Substitutions in a nanobody against GDP-mannose pyrophosphatase

The target is GDP-mannose pyrophosphatase from Rhodospirillales: MPPSTRRADYRRYRELVTERPDWFVNGPDGIQILLEDADIRAAQRHIAKRNRAIGLPPASASVGVLSEDRYVVALRDAIRFPDGSLGTHNRVIYANPDGVAVLAVTAGRIVLIRIYRHPVRRWMLEIPRGTVEAGHSLEQTVHQEMAEEVGGAISRMVHMGRTTSDTSLCTGRVDLYFAEIDGVGKPQLSEGIGQILLVTPDEFMAMAERREIEDAYALAAFAQARIRGLV

The starting nanobody, numbered sequentially along its chain: QVKLQQSGGGLVQPGGSLRLSCAASESISSKNVMGWYRQAPGNQRELVATIDYGGIAIYADSVKGRFTISRDNAKNTVYLQMNNLEPGDTAVYYCNLAIFPSRDEVENYWGQGTQVTVSS

Structure prediction before any mutation:
């Protein structure tokens, strides 16, 4: 596939820096995002020179927005490494980067859902999860996701910490919860859920050992619940 | 202790409408979800709709397009507008308030229930 000649949208990038300063915060160390025009131009020149040596077009070093819709922004930053060297680095920033995933139990059994996942084009065996909308708490989200996906009301909950997804590129992260619920209702087909399964912790472990559970959040939540003595 | 005062309900013909109300006895923090569940004889209690403090609502598939949940945070009250009622909607309807004092706590409050009967 030939390299792209399309330059990153720098004007849009500057708008995002103003609109979302929280996306461009530098800590006291680590890799620094360069935001001054002169610094950005220096990083672009440095990478363009190296890219030309390997046959890539000038646009491959451009800083700015690569793609944007209501769900995600893909962009390329100018950066400075801790040793002072210059570079560029891509990021995929989710409009709603926060989520919850719930290891729910009822009558000693773990709730699993069989859900169709469009990005992987398969039915997956997962624990319930959802996106945290701006301005809404984790707790309200967990309650409504359990009601929506499995029809249960939560009687007890335990926050089990945060898990990050692919930190090499993406900003997504998930807070894991344990929840006791008063029962399960009918699966919501409009959510892509075709089945609700109830399994004991021992059955869960056997399924995980047989690799029937590929959902990293299900595995992480089970591990956390086991460590805490919740299951 | 929070108490939930339900009102509304009753007998209605198929295709008719009813509006349920549920008021909490005291002001509630912004971390809460209010909702409606229903239970017909011989069945498990099932979701009807929930609405969080910020106004995000969810509905069971069986009521989507016919029922609307809303809330008035100043009055600590949740409403359920039920339109185009069917005999399958006959049940006792329970108001629920879930309060989250911390990340690790949930307090559930339930109303006493109100009968909705849709008779042919």
């Amino acid at each position: 596939m030939p390299p792209s000649t399309r330059r990153a949208d720098y004007r849009r990038y500057r708008e995002l820096v103003t609109e979302r300063p929280d996306w461009f915060v530098n800590g006291p160390d680590g890799i620094q995002i360069l935001l001054e025009d002169a610094d950005i131009r220096a990083a672009q020149r440095h990478i363009a020179k190296r890219n030309r040596a390997i046959g890539l077009p000038p646009a491959s070093a451009s800083v700015g927005v690569l793609s944007e819709d209501r769900y995600v922004v893909a962009l390329r930053d100018a950066i400075r490494f801790p040793d002072g060297s210059l570079g560029t680095h891509n990021r995929v920033i989710y409009a709603n980067p926060d989520g919850v995933a719930v290891l729910a139990v009822t009558a000693g059994r773990i709730v699993l859902i069989r859900i169709y996942r469009h990005p992987v084009r398969r039915w997956m065996l997962e624990i319930p999860r959802g996106t945290v909308e701006a301005g809404h708490s984790l707790e309200q989200t967990v309650h409504q996701e359990m009601a929506e996906e499995v029809g249960g009301a939560i009687s007890r909950m335990v926050h089990m910490g945060r898990t990050t997804s692919d930190t090499s590129l993406c900003t997504g992260r998930v807070d894991l919860y344990f929840a006791e619920i008063d029962g399960v209702g009918k699966p919501q087909l409009s959510e892509g859920i075709g089945q609700i399964l109830l399994v004991t912790p021992d059955e869960f472990m056997a399924m995980a050992e047989r690799r029937e559970i590929e959902d990293a959040y299900a595995l992480a939540a089970f591990a956390q619940a086991r460590i805490r003595g919740l299951v | 202790q929070v108490k939930l005062q339900q009102s509304g309900g009753g007998l209605v013909q198929p295709g008719g409408s009813l509006r349920l109300s549920c008021a909490a006895s005291e002001s509630i923090s912004s971390k809460n979800v209010m909702g409606w569940y229903r239970q017909a004889p011989g069945n498990q209690r099932e979701l009807v709709a929930t609405i969080d403090y910020g106004g995000i609502a969810i509905y069971a598939d069986s009521v989507k397009g016919r029922f609307t949940i809303s809330r008035d945070n100043a009055k600590n009250t949740v409403y359920l507008q039920m339109n185009n009622l069917e005999p399958g909607d006959t049940a006792v309807y329970y108001c629920n308030l879930a309060i989250f004092p911390s990340r690790d706590e949930v307090e559930n409050y339930w109303g006493q229930g109100t009968q909705v009967t849709v008779s042919s």

All structures and binding effects here are computed predictions, not laboratory measurements.

1. Problem: Binder T50 hydrogen-bonds to target Q144, while binder I56 lies against target E133 and H136 and makes a backbone hydrogen bond to Q144. Can T50N/I56L out-bind the starting design?

Solution: No, it is predicted to fall far short. No reliable pose emerges, so its contacts are unknown. Both substitutions remove beta-branching, which may unsettle CDR2 beside target Q144.

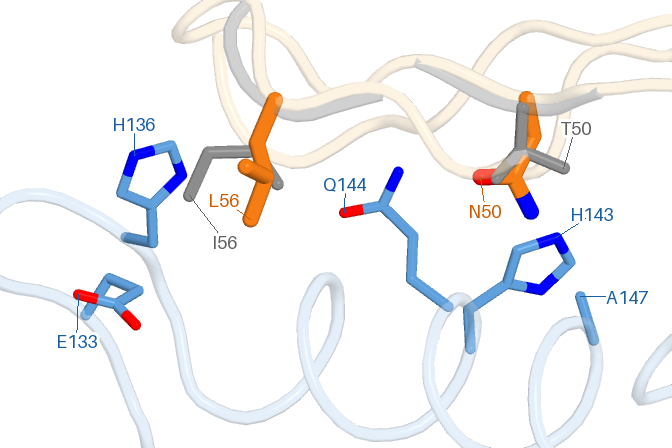
T50N/I56L overlaid on the earlier pose, with old side chains gray, new ones orange and target residues, including H136 and Q144, blue. These views use one predicted model apiece and draw its polar contacts as dashes; only those that persist from model to model count as bonds in the text.

2. Problem: Binder I56 contacts target E133, H136 and Q144, and F100 in CDR3 nestles among target E139, Q140, H143 and M157. Is I56P/F100W a better binder than the current lead?

Solution: No, it is modelled as far poorer, with no dependable placement. Proline may distort the backbone, or tryptophan may crowd the site.

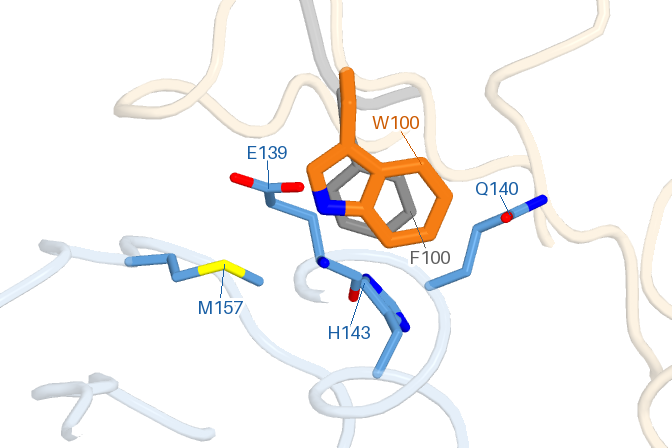
F100W among target E139, Q140, H143 and M157.

3. Problem: S30 in CDR1 grazes target Q140, and N108 in CDR3 hydrogen-bonds to the backbone of target I154. Does S30G/N108F make the binder stick better?

Solution: No, predicted binding is much worse, and the pose is uncertain. Phenylalanine's side chain cannot supply that hydrogen bond, a plausible cost, though glycine could also loosen CDR1.

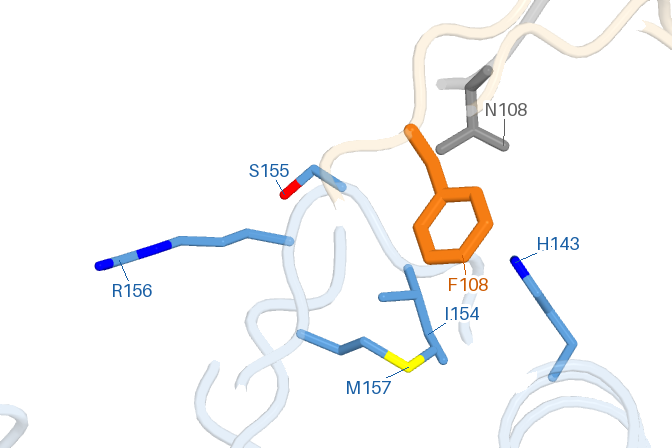
N108F beside target I154, S155 and R156.

4. Problem: V33 in CDR1 rests on target helix residues Q140, H143 and Q144, while E105 in CDR3 brushes target M157. What is the predicted effect of V33Q/E105T on binding?

Solution: Negative. The new contacts are unresolved, but glutamine may be too long for valine's place against the helix.

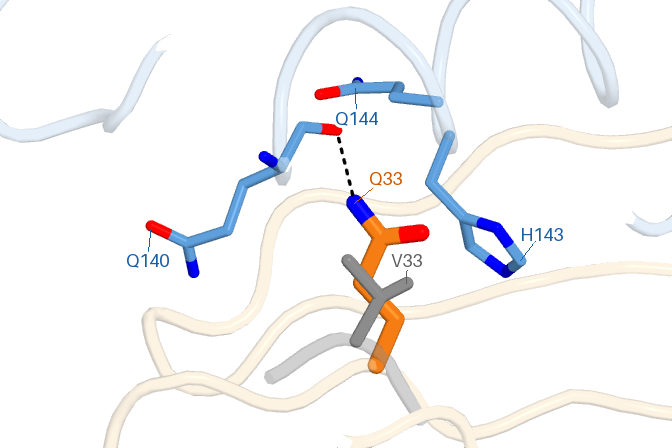
V33Q facing target Q140, H143 and Q144.

5. Problem: In CDR3, A98 sits against target H143, and E105 hardly reaches target M157. Can A98K/E105Y out-bind the current lead?

Solution: No, it is expected to fall well short, and it finds no convincing pose. Lysine may bring an unpartnered charge into the interface, although tyrosine could share the blame.

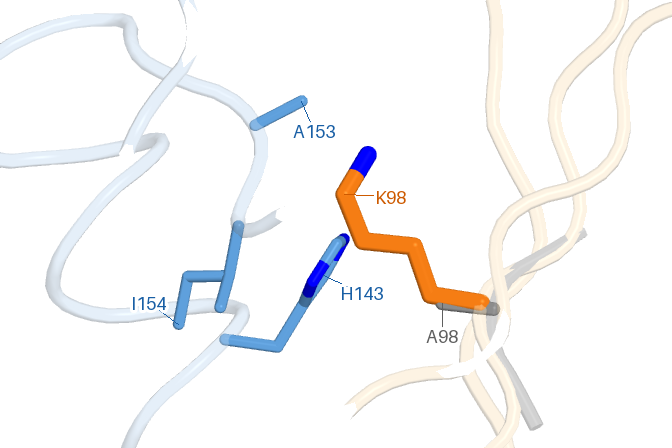
A98K overlaid on the earlier pose, near target H143, A153 and I154.

6. Problem: Binder G54 and E105 only skim target H136 and M157, respectively. Is the G54Q/E105M version a better binder?

Solution: No, it is predicted to be poorer, so the starting design remains the current lead. The variant's placement is uncertain, and such faint original contacts do not explain the loss.

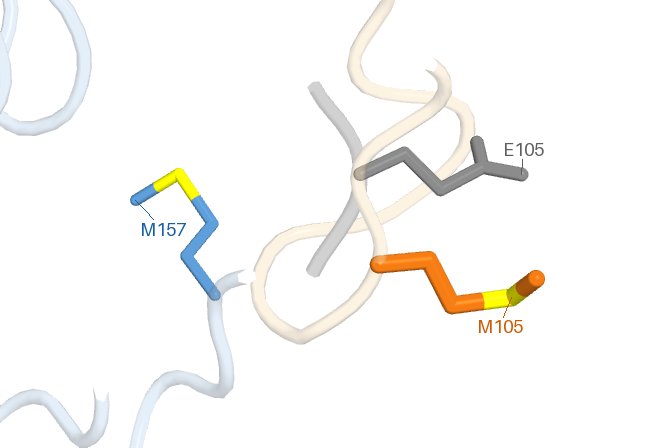
E105M beside target M157.

7. Problem: Binder D52 hydrogen-bonds to target H136 and leans on Q140 and Q144, while binder I56 contacts target E133, H136 and Q144. Does D52E/I56Y make the binder stick better?

Solution: Yes, predicted binding improves, and this becomes the current lead. E52 keeps the contacts with target H136 and Q144, while Y56 has no steady partner. Elsewhere, binder L47 meets target G151 and binder R103 gains a backbone hydrogen bond to target Y177, while binder Y53 loses its bond to target Q140. The gain may reflect a resettling of the whole binder, and neither substitution can claim it alone.

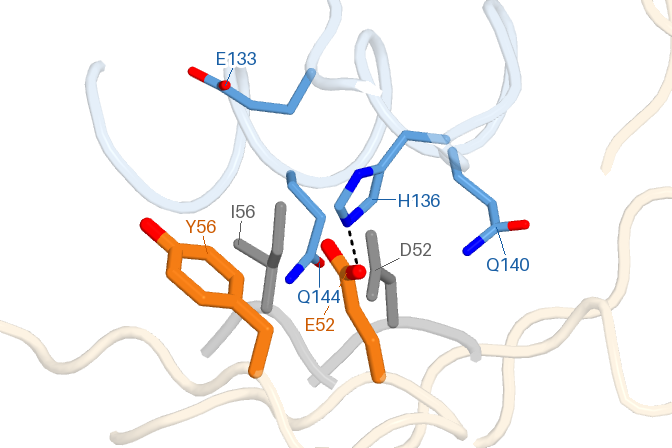
D52E/I56Y with target E133, H136, Q140 and Q144.

8. Problem: In CDR3, S102 grazes target E139, and D104 hydrogen-bonds to the backbone of target H159. What is the computed effect of S102K/D104L on binding?

Solution: Strongly negative, with no trustworthy pose. Leucine's side chain cannot accept a hydrogen bond, which may outweigh any attraction between lysine and target E139.

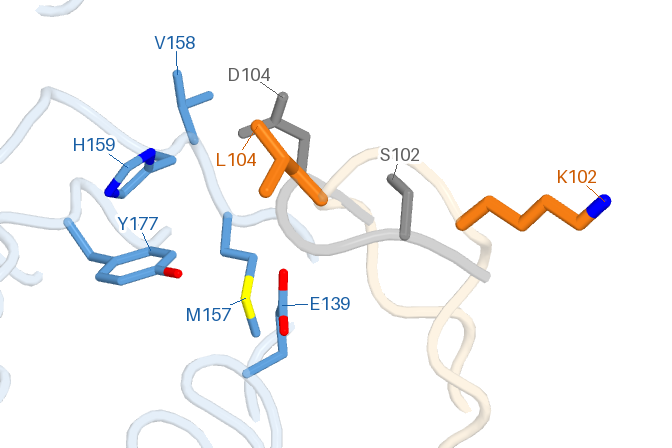
S102K/D104L near target E139, M157 and H159.

9. Problem: Binder I58 lies on target Q144 and E148, while binder R103 rests against target H159 and bonds through its backbone to target Y177. Can I58N/R103W out-bind the current lead?

Solution: No, the prediction puts it far behind and leaves its contacts unsettled. Asparagine may sacrifice nonpolar packing on the helix, or tryptophan may fit poorly where flexible arginine lies.

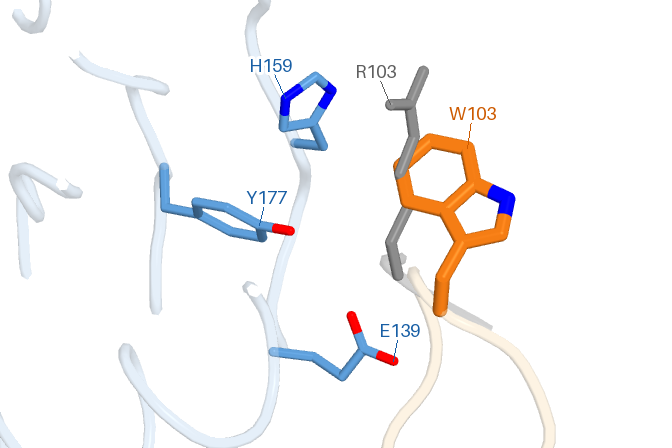
R103W overlaid on the earlier pose, near target E139, H159 and Y177.

10. Problem: Binder R103 contacts target H159 and Y177, and binder D104 bonds to the H159 backbone. Is R103S/D104T the better binder?

Solution: No, it is modelled as much poorer. Both new residues merely brush target M157 and H159, with S103 also skimming target E139 and Y177. Losing the packing and hydrogen bonds probably loosens this end of CDR3.

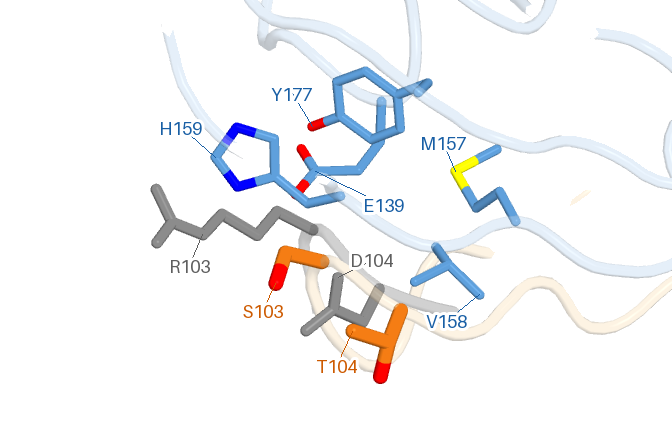
R103S/D104T beside target M157, H159 and Y177.

11. Problem: Binder A98 touches target H143, and binder D104 holds the backbone of target H159. Does A98Q/D104M make the binder stick better?

Solution: No, expected binding is far worse, and no clear pose forms. As in rounds 8 and 10, losing aspartate's hydrogen bond is a suspect, but D104 never changes alone.

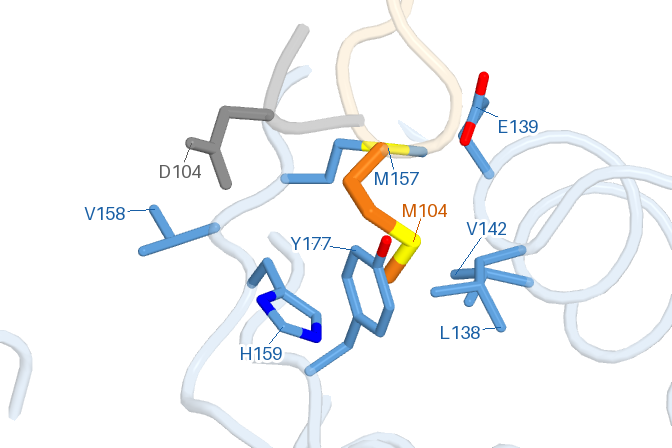
D104M overlaid on the earlier pose, near target M157, V158 and H159.

12. Problem: Binder E52 hydrogen-bonds to target H136 and touches Q144, while binder I58 rests on target Q144 and E148. What is the predicted effect of E52D/I58L on binding?

Solution: Sharply negative, with the placement in doubt. Aspartate serves in the starting design, so leucine's different branching may be the trouble, though shortening residue 52 may also undo some of round 7's gain.

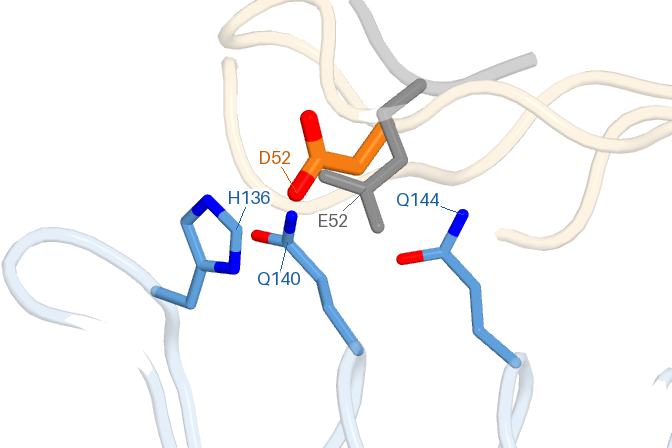
E52D with target H136, Q140 and Q144.

13. Problem: G54 in CDR2 now has no steady target contact, and A98 in CDR3 sits against target H143. Can G54N/A98I out-bind the current lead?

Solution: Yes, by a wide predicted margin, and both substitutions carry forward. I98 packs against target A153, while N54 only grazes target Q140. Binder Y37 and R45 gain hydrogen bonds to the target backbone at G152 and V184, respectively. Binder V33 and T50 lose their contacts with target Q144, and binder E52 its bond to target H136. Isoleucine may fill a nonpolar space that suits lysine and glutamine poorly, drawing the framework closer, though N54 may contribute.

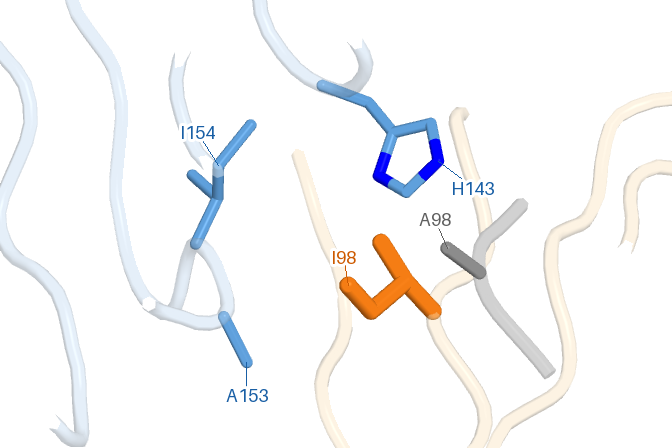
A98I near target H143, A153 and I154.

14. Problem: Binder V33 touches target H143, and binder F100 sits among target E139, H143, I154 and M157. Is V33L/F100L a better binder than the current lead?

Solution: No, it is predicted to be far poorer and cannot be placed reliably. Leucine may be too large at position 33, or may fail to replace the aromatic ring's broad contact at 100.

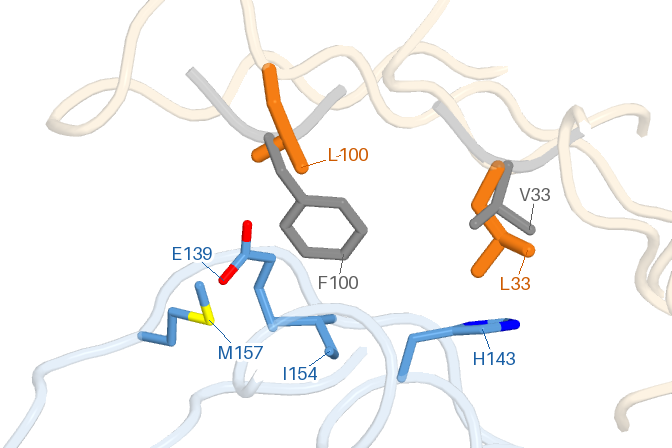
V33L/F100L overlaid on the earlier pose, with target E139, H143, I154 and M157.

The best design carries D52E/G54N/I56Y/A98I, has a confidently modelled interface and is predicted to bind far better than the start: QVKLQQSGGGLVQPGGSLRLSCAASESISSKNVMGWYRQAPGNQRELVATIEYNGYAIYADSVKGRFTISRDNAKNTVYLQMNNLEPGDTAVYYCNLIIFPSRDEVENYWGQGTQVTVSS

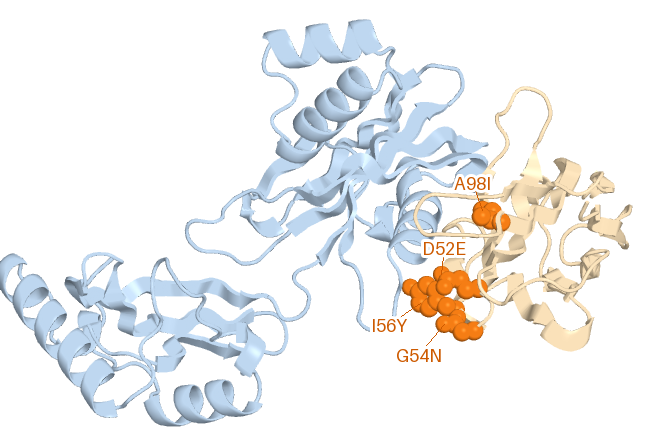
The final complex, with the target pale blue, the binder pale orange and the substituted side chains as orange spheres.

What does this target want? Along its E139 to E148 helix, the predictions favor a binder with compact V33, aromatic F100 and nonpolar I58, with Y56 lying on target Q144. Polar contacts surround that packing: binder K31 pairs with target E139, T50 hydrogen-bonds to target H143, and E52 to target Q140 and Q144.

Along the target's A153 to R156 strand, they favor nonpolar binder residues I98, V106 and W110, plus N108 to bond to the backbone. The framework, untested by substitution, adds hydrogen bonds from Y37, R45, D61 and K64, and a salt bridge from E46 to target K186.

The predictions disfavor longer side chains at binder position 33, long polar ones at 98, and the replacements tried for T50, I58, F100, R103, N108 and D104, although D104 is not among the final contacts. Because every substitution comes paired with another, each single-position preference remains an inference.